Design review of a nanobody against an Acidimicrobiia response regulator

The starting design is a 115-residue nanobody (VHH) that sits against a response regulator from an Acidimicrobiia bacterium, using all three CDR loops and part of its framework. All structures and outcomes here are computed predictions, and none comes from an assay.

The target, possibly one domain of the protein: MEAADQSLMNAAPLVLVIEDSPVVQHLLRATLTPMGVGLLFAGDGETGLELARAHVPEVITLDIGLPGINGWGVLAEVRSAPATAGIGVIVLTAHVQKSMEIAAVEGGADGFITKPFRPQDLRAEVGGLLDRRSVFAPIS

The starting nanobody: QVQLQESGGGLVQPGGSLRLSCAASGSISSLRSVGWYRQPPGKQREWVATIRRDGGTNYADSVKGRFAISRDNAKNTVYLQMNDLKPEDTAVYYCNALLGSRFSWGQGTQVTVSS

Backbone model:
Amino acid sequence: MEAADQSLMNAAPLVLVIEDSPVVQHLLRATLTPMGVGLLFAGDGETGLELARAHVPEVITLDIGLPGINGWGVLAEVRSAPATAGIGVIVLTAHVQKSMEIAAVEGGADGFITKPFRPQDLRAEVGGLLDRRSVFAPIS
Amino acid sequence: QVQLQESGGGLVQPGGSLRLSCAASGSISSLRSVGWYRQPPGKQREWVATIRRDGGTNYADSVKGRFAISRDNAKNTVYLQMNDLKPEDTAVYYCNALLGSRFSWGQGTQVTVSS
Repeated sequence: MEAADQSLMNAAPLVLVIEDSPVVQHLLRATLTPMGVGLLFAGDGETGLELARAHVPEVITLDIGLPGINGWGVLAEVRSAPATAGIGVIVLTAHVQKSMEIAAVEGGADGFITKPFRPQDLRAEVGGLLDRRSVFAPIS
Repeated sequence: QVQLQESGGGLVQPGGSLRLSCAASGSISSLRSVGWYRQPPGKQREWVATIRRDGGTNYADSVKGRFAISRDNAKNTVYLQMNDLKPEDTAVYYCNALLGSRFSWGQGTQVTVSS
């Protein structure tokens, strides 16, 4: 069973969290861990892009309010490169304005969640993206 | 836990080549990804290259075209071929592997590019 257990862990979807707040990172870890996904964390956009390029996660949760390269720049970079363009991106923001949701969609985001969020809402968005991605994945 | 051991570092002149090896204690075909990071003197660790389970490879812009990552699953070893080395490539090079959410890191091997 050890080889099957390793294969199952290795087959688990990978979610990359790009979030500068350690408190919010902790909340996201607690929210997402029950889903059985692999989790990587980046505290800034530059590190987040590095991890996205290196590991090509199935889903990114992206806080727009990042220091340095802002979250919109991260979204643009992810979409501009063929290797990362297919990653599912959920934008997180403290702003509830409709213009922010429109900007996320026009920037190529697949989902949009306002903070504070209910854990079940975030899990539903992530789960929905993982389900859509797995439907089109080749059987290996 | 996968244990990783790097080898192949050394002193080389600018324009030279080195091949780094990363030997794993277990099967690398079950790892999500295996890759290389480096820490230049006085700087933070930075990503260099990754090979994923599906065989796909990605490189940092600074090494693209000069470095090539490859693997031999039968030997549980990942290689980094480094060509056209420059002084700015001087660093301790670390192998790492991702299984699930856990990274495993090697101890590092020194690469020095100096005339």

Residues are numbered sequentially along each chain, with no antibody scheme. CDR1 and CDR3 cover the target's N10 and a patch formed by strand residues L14 and L40 with helix residue H55. CDR2 and framework W47 lie along the target's helix from E50 to H55 and the loop after it. Each mutant is built on and compared with the working design, the best so far, which at first is the starting nanobody.

R52K, in CDR2, underperforms in silico. The arginine rests against the target's V56, whereas the lysine mutant has no reliable pose. Both are positively charged, so the arginine's reach or flat guanidinium group probably matters.

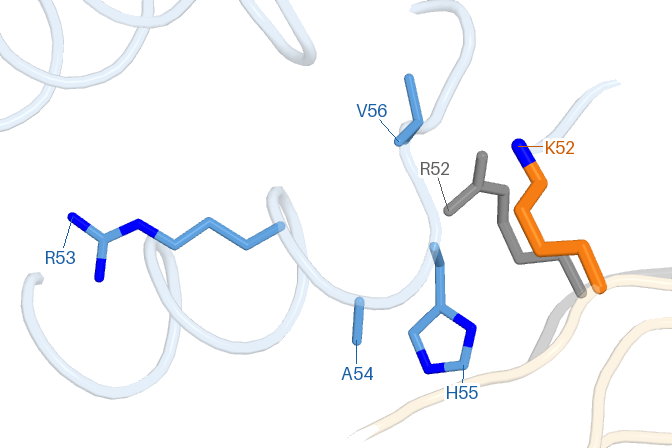
R52K near target R53, A54, H55 and V56, with the old side chain gray, the new one orange and the target's residues blue. The close-ups each come from a single predicted structure, whose polar contacts are dashed; the discussion ignores those that don't recur across predictions.

With L98E, in CDR3, predicted affinity falls sharply. The leucine lies against the target's L40 and H55, and with glutamate the complex cannot be modelled with confidence. A charge is likely costly to bury on this largely nonpolar patch.

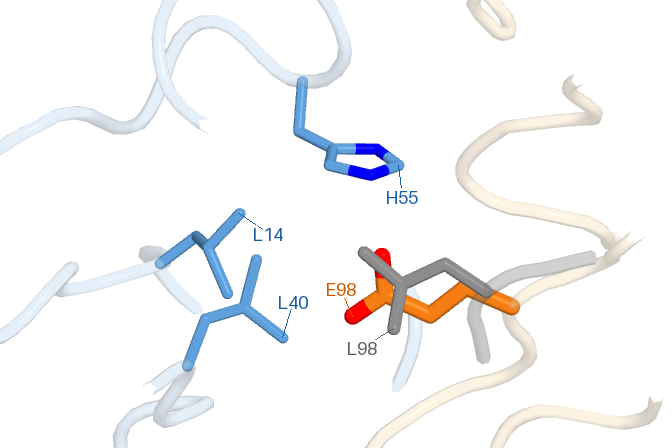
L98E overlaid on the working design's pose, near target L14, L40 and H55.

S30T/R32K, in CDR1, scores far below the working design. The backbone of S30 hydrogen-bonds to the target's N10, while R32 touches the target's L14, bonds to its V56 backbone and forms a salt bridge with its E58. The mutant's placement is uncertain. Lysine offers fewer hydrogen bonds and threonine adds a branch, but either swap could be responsible.

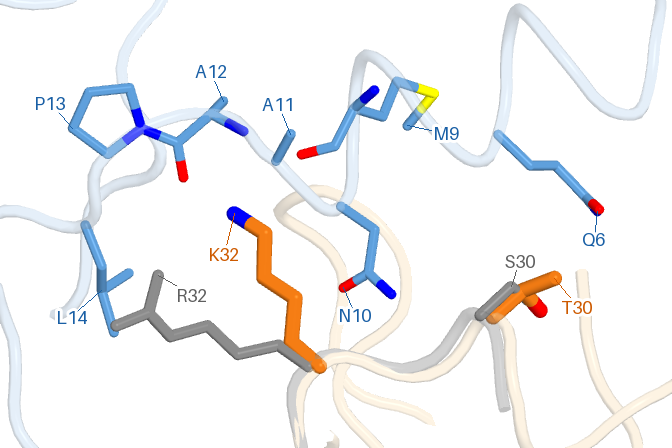
S30T/R32K overlaid on the working design's pose, near target Q6 and M9 through L14.

L98M/F103A underperforms by a wide margin in silico. Both original CDR3 side chains press on the target's L40 and H55, and no dependable pose emerges once they are replaced. Alanine removes an aromatic ring and methionine is more flexible than leucine, so the pair may cover the patch poorly despite staying nonpolar.

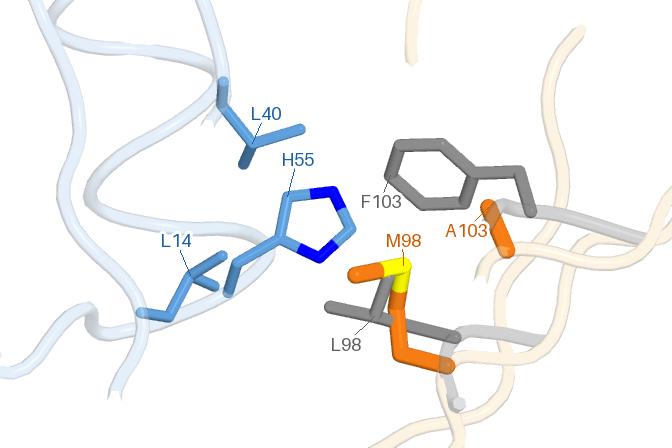
L98M/F103A beside target L14, L40 and H55.

N58W, in CDR2, brings a steep fall in predicted affinity. The asparagine lies against the target's R53 and hydrogen-bonds to its backbone. Tryptophan gives no trustworthy pose, plausibly because its large ring cannot fit where the small amide makes that bond.

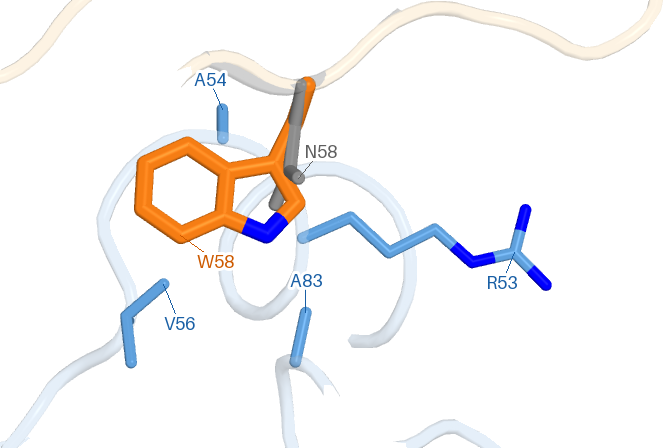
N58W overlaid on the working design's pose, near target R53, A54, V56 and A83.

R32Y/L98D scores far lower than the working design, and its position on the target is unresolved. Tyrosine cannot keep the salt bridge from R32 to the target's E58, and aspartate puts a charge where leucine meets the target's L40 and H55. Either change might be enough.

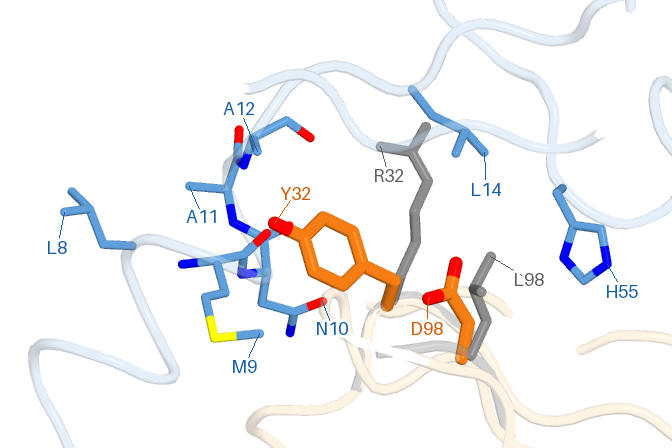
R32Y/L98D overlaid on the working design's pose, near target L8 through A12, L14 and H55.

For R32D/R52P, predicted affinity drops heavily. The two arginines normally contact the target around V56, and without them there is no credible pose. Aspartate could repel the target's E58, while proline gives up the long side chain and may distort CDR2.

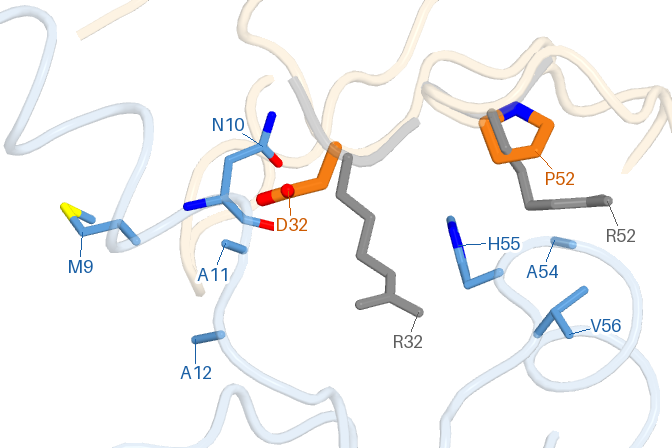
R32D/R52P overlaid on the working design's pose, near target M9 through A12 and A54 through V56.

S33T/L98Q also underperforms badly in silico. S33 in CDR1 hydrogen-bonds to the target's H55, which L98 also touches, and the mutant cannot be placed reliably. Threonine keeps the hydroxyl but adds bulk, and glutamine brings polarity to the L40 patch. Their effects cannot be separated.

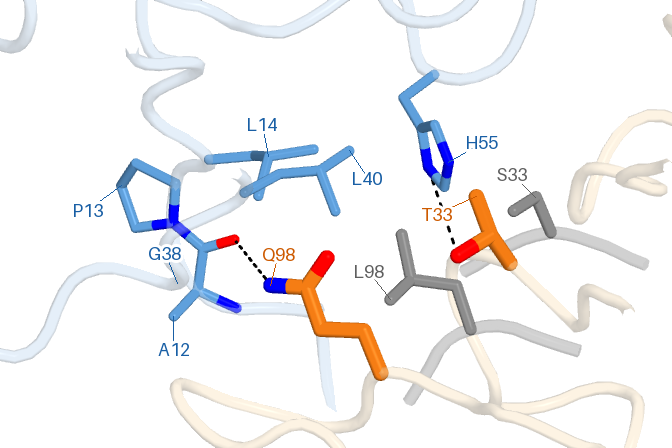
S33T/L98Q beside target A12, P13, L14, G38, L40 and H55.

L99T/S101M, in CDR3, scores well below the working design. L99 leans on the target's N10, and S101 hydrogen-bonds to the backbone of its L39 strand. The mutant's contacts are unknown because its pose is doubtful, though methionine lacks the serine hydroxyl and could crowd the strand.

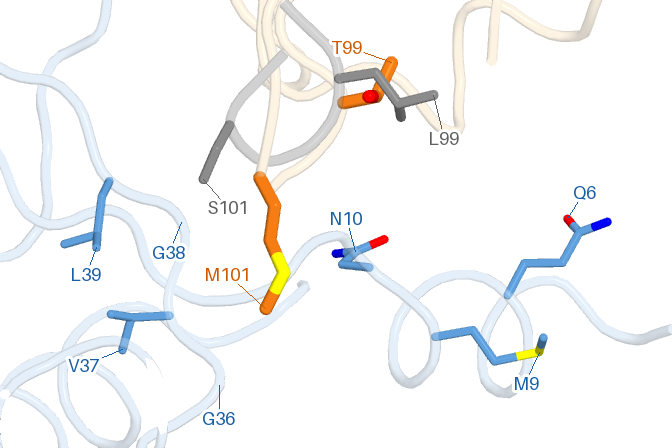
L99T/S101M beside target Q6, M9, N10 and G36 through L39.

R53G, in CDR2, sends predicted affinity far down. The binder's arginine lies along the target's N10 and bonds to its backbone. Glycine yields no settled pose, perhaps because it both removes that side chain and loosens the loop.

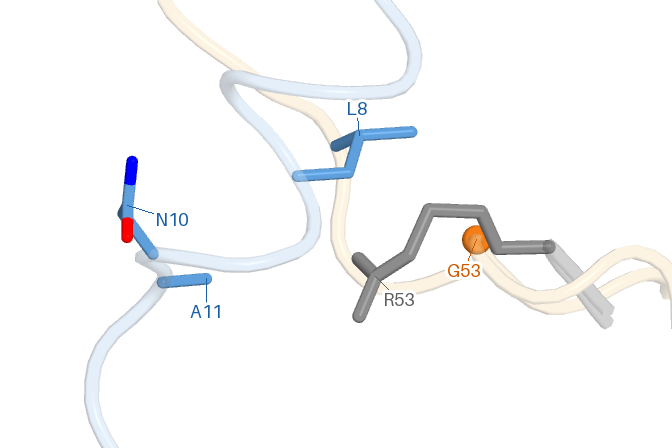
R53G beside target L8, N10 and A11.

S33A strongly underperforms in silico. It removes only the hydroxyl from the serine that bonds to the target's H55, yet the complex is no longer predicted with confidence. That suggests this small polar contact helps locate the nanobody.

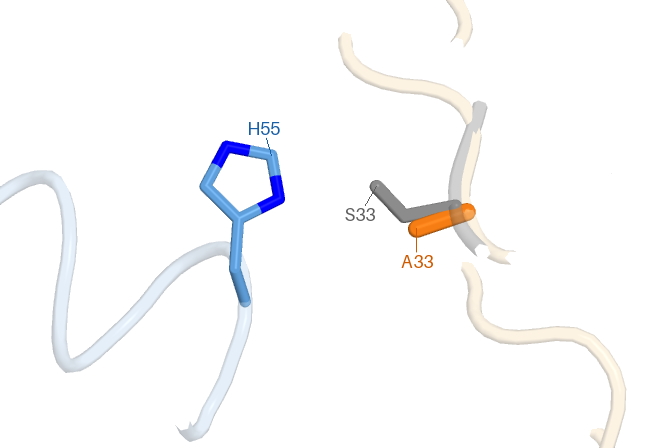
S33A overlaid on the working design's pose, near target H55.

G100F, in CDR3, scores far above the working design. Glycine only grazes the target's M9, L14 and G38, whereas phenylalanine settles against its M9, A12, G36, V37 and G38. The ring appears to fill a nonpolar hollow between the N-terminal helix and the start of a strand, where small target residues leave room. G100F is carried forward into the working design.

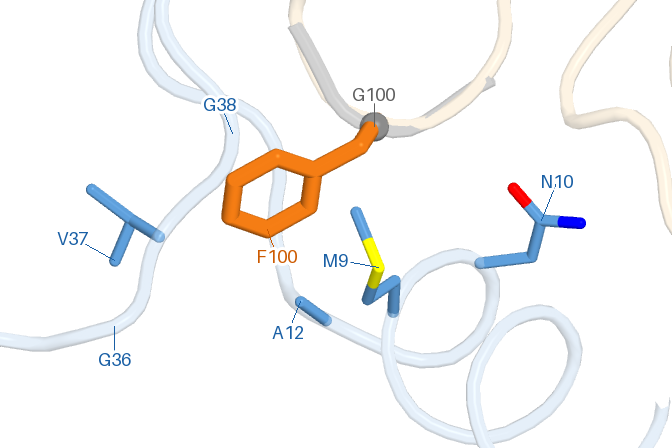
G100F beside target M9, N10, A12, G36, V37 and G38.

With D54N/L99E, predicted affinity rises. Binder position 54, in CDR2, has no lasting target contact as either residue. L99, which in the working design now rests on the target's Q6, becomes a glutamate that only brushes N10. Elsewhere, the binder's S30 gains packing on the target's S7, and its R53 gains a hydrogen bond to that serine. R32 bonds to the target's A12 backbone but loses its V56 bond and E58 salt bridge, so that bridge appears dispensable here. The new contacts near the target's N-terminus may help, but neither swap can be credited alone. Both join the working design.

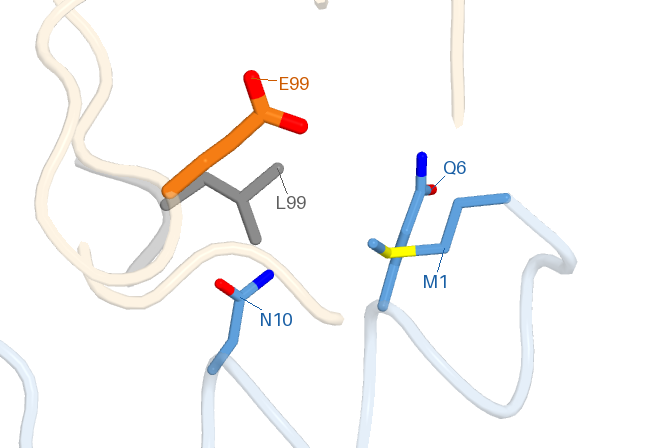
L99E beside target M1, Q6 and N10.

E99L/F100G, which restores the original CDR3 while keeping N54, underperforms the working design by a large margin in silico. F100 had filled the hollow and bonded through its backbone to the target's N10, while E99 had only skimmed that residue. Neither replacement keeps a stable contact, and S30 loses its packing on the target's S7. Given the result of G100F alone, the missing ring is probably the main cause.

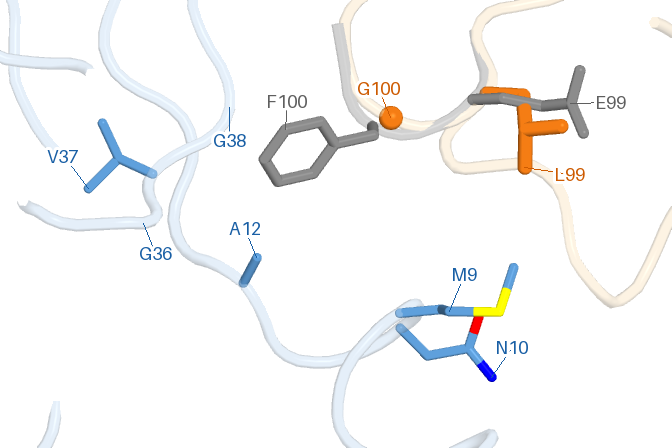
E99L/F100G beside target M9, N10, A12, G36, V37 and G38.

R52K, now made on the working design with its three swaps, scores far below it. Arginine lies against the target's H55 and V56, while lysine makes only glancing contact with these and A54. The binder's N58 also loses its bond to the target's R53 backbone. The arginine thus seems to steady CDR2 along the helix in a way that charge alone does not.

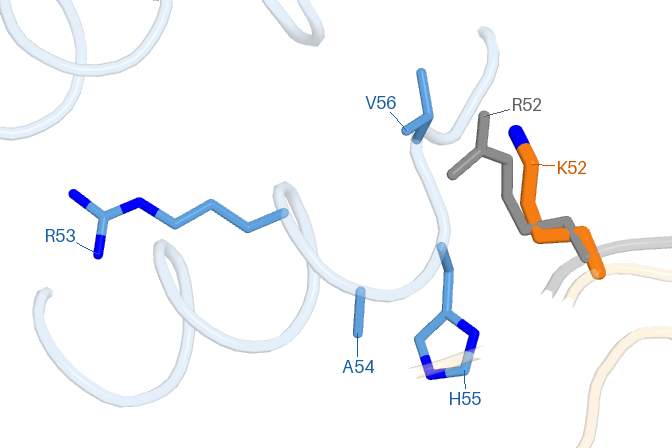
R52K beside target R53, A54, H55 and V56.

The best design overall is D54N/L99E/G100F, which scores far above the starting nanobody and has a confidently predicted interface.

Its sequence: QVQLQESGGGLVQPGGSLRLSCAASGSISSLRSVGWYRQPPGKQREWVATIRRNGGTNYADSVKGRFAISRDNAKNTVYLQMNDLKPEDTAVYYCNALEFSRFSWGQGTQVTVSS

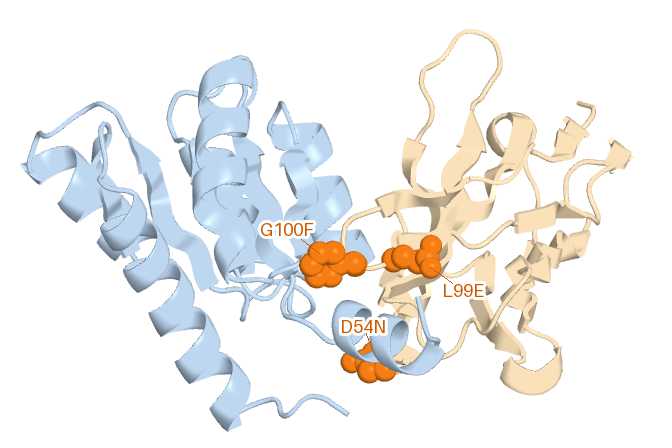
The final complex, with the target pale blue, the binder pale orange and the side chains that differ from the start as orange spheres.

For this target, the predictions favor nonpolar cover from CDR3. The clearest gain comes from phenylalanine at binder position 100, in the hollow formed by the target's M9, A12 and G36 through G38. Leucine at 98 and phenylalanine at 103 cover the target's L40 and H55. Position 99 needs little contact and accepts glutamate, at least alongside N54 and F100.

Around that core, the predictions favor small polar binder residues: S33 for the target's H55, N58 for its R53 backbone and S101 for its L39 backbone. They favor arginine at binder position 52 against H55 and V56, and at 53 against S7 and A11. S30 and R32 hold the target's N-terminal region, although they, like S101 and F103, were changed only in pairs. In the framework, W47 lies on the target's E50, R53 and A54, and D61 forms a salt bridge with that R53, but neither was varied. The changes the predictions disfavor are charge at binder position 98, lysine at 52, a bulky ring at 58, loss of the hydroxyl at 33, and glycine at 53 or 100.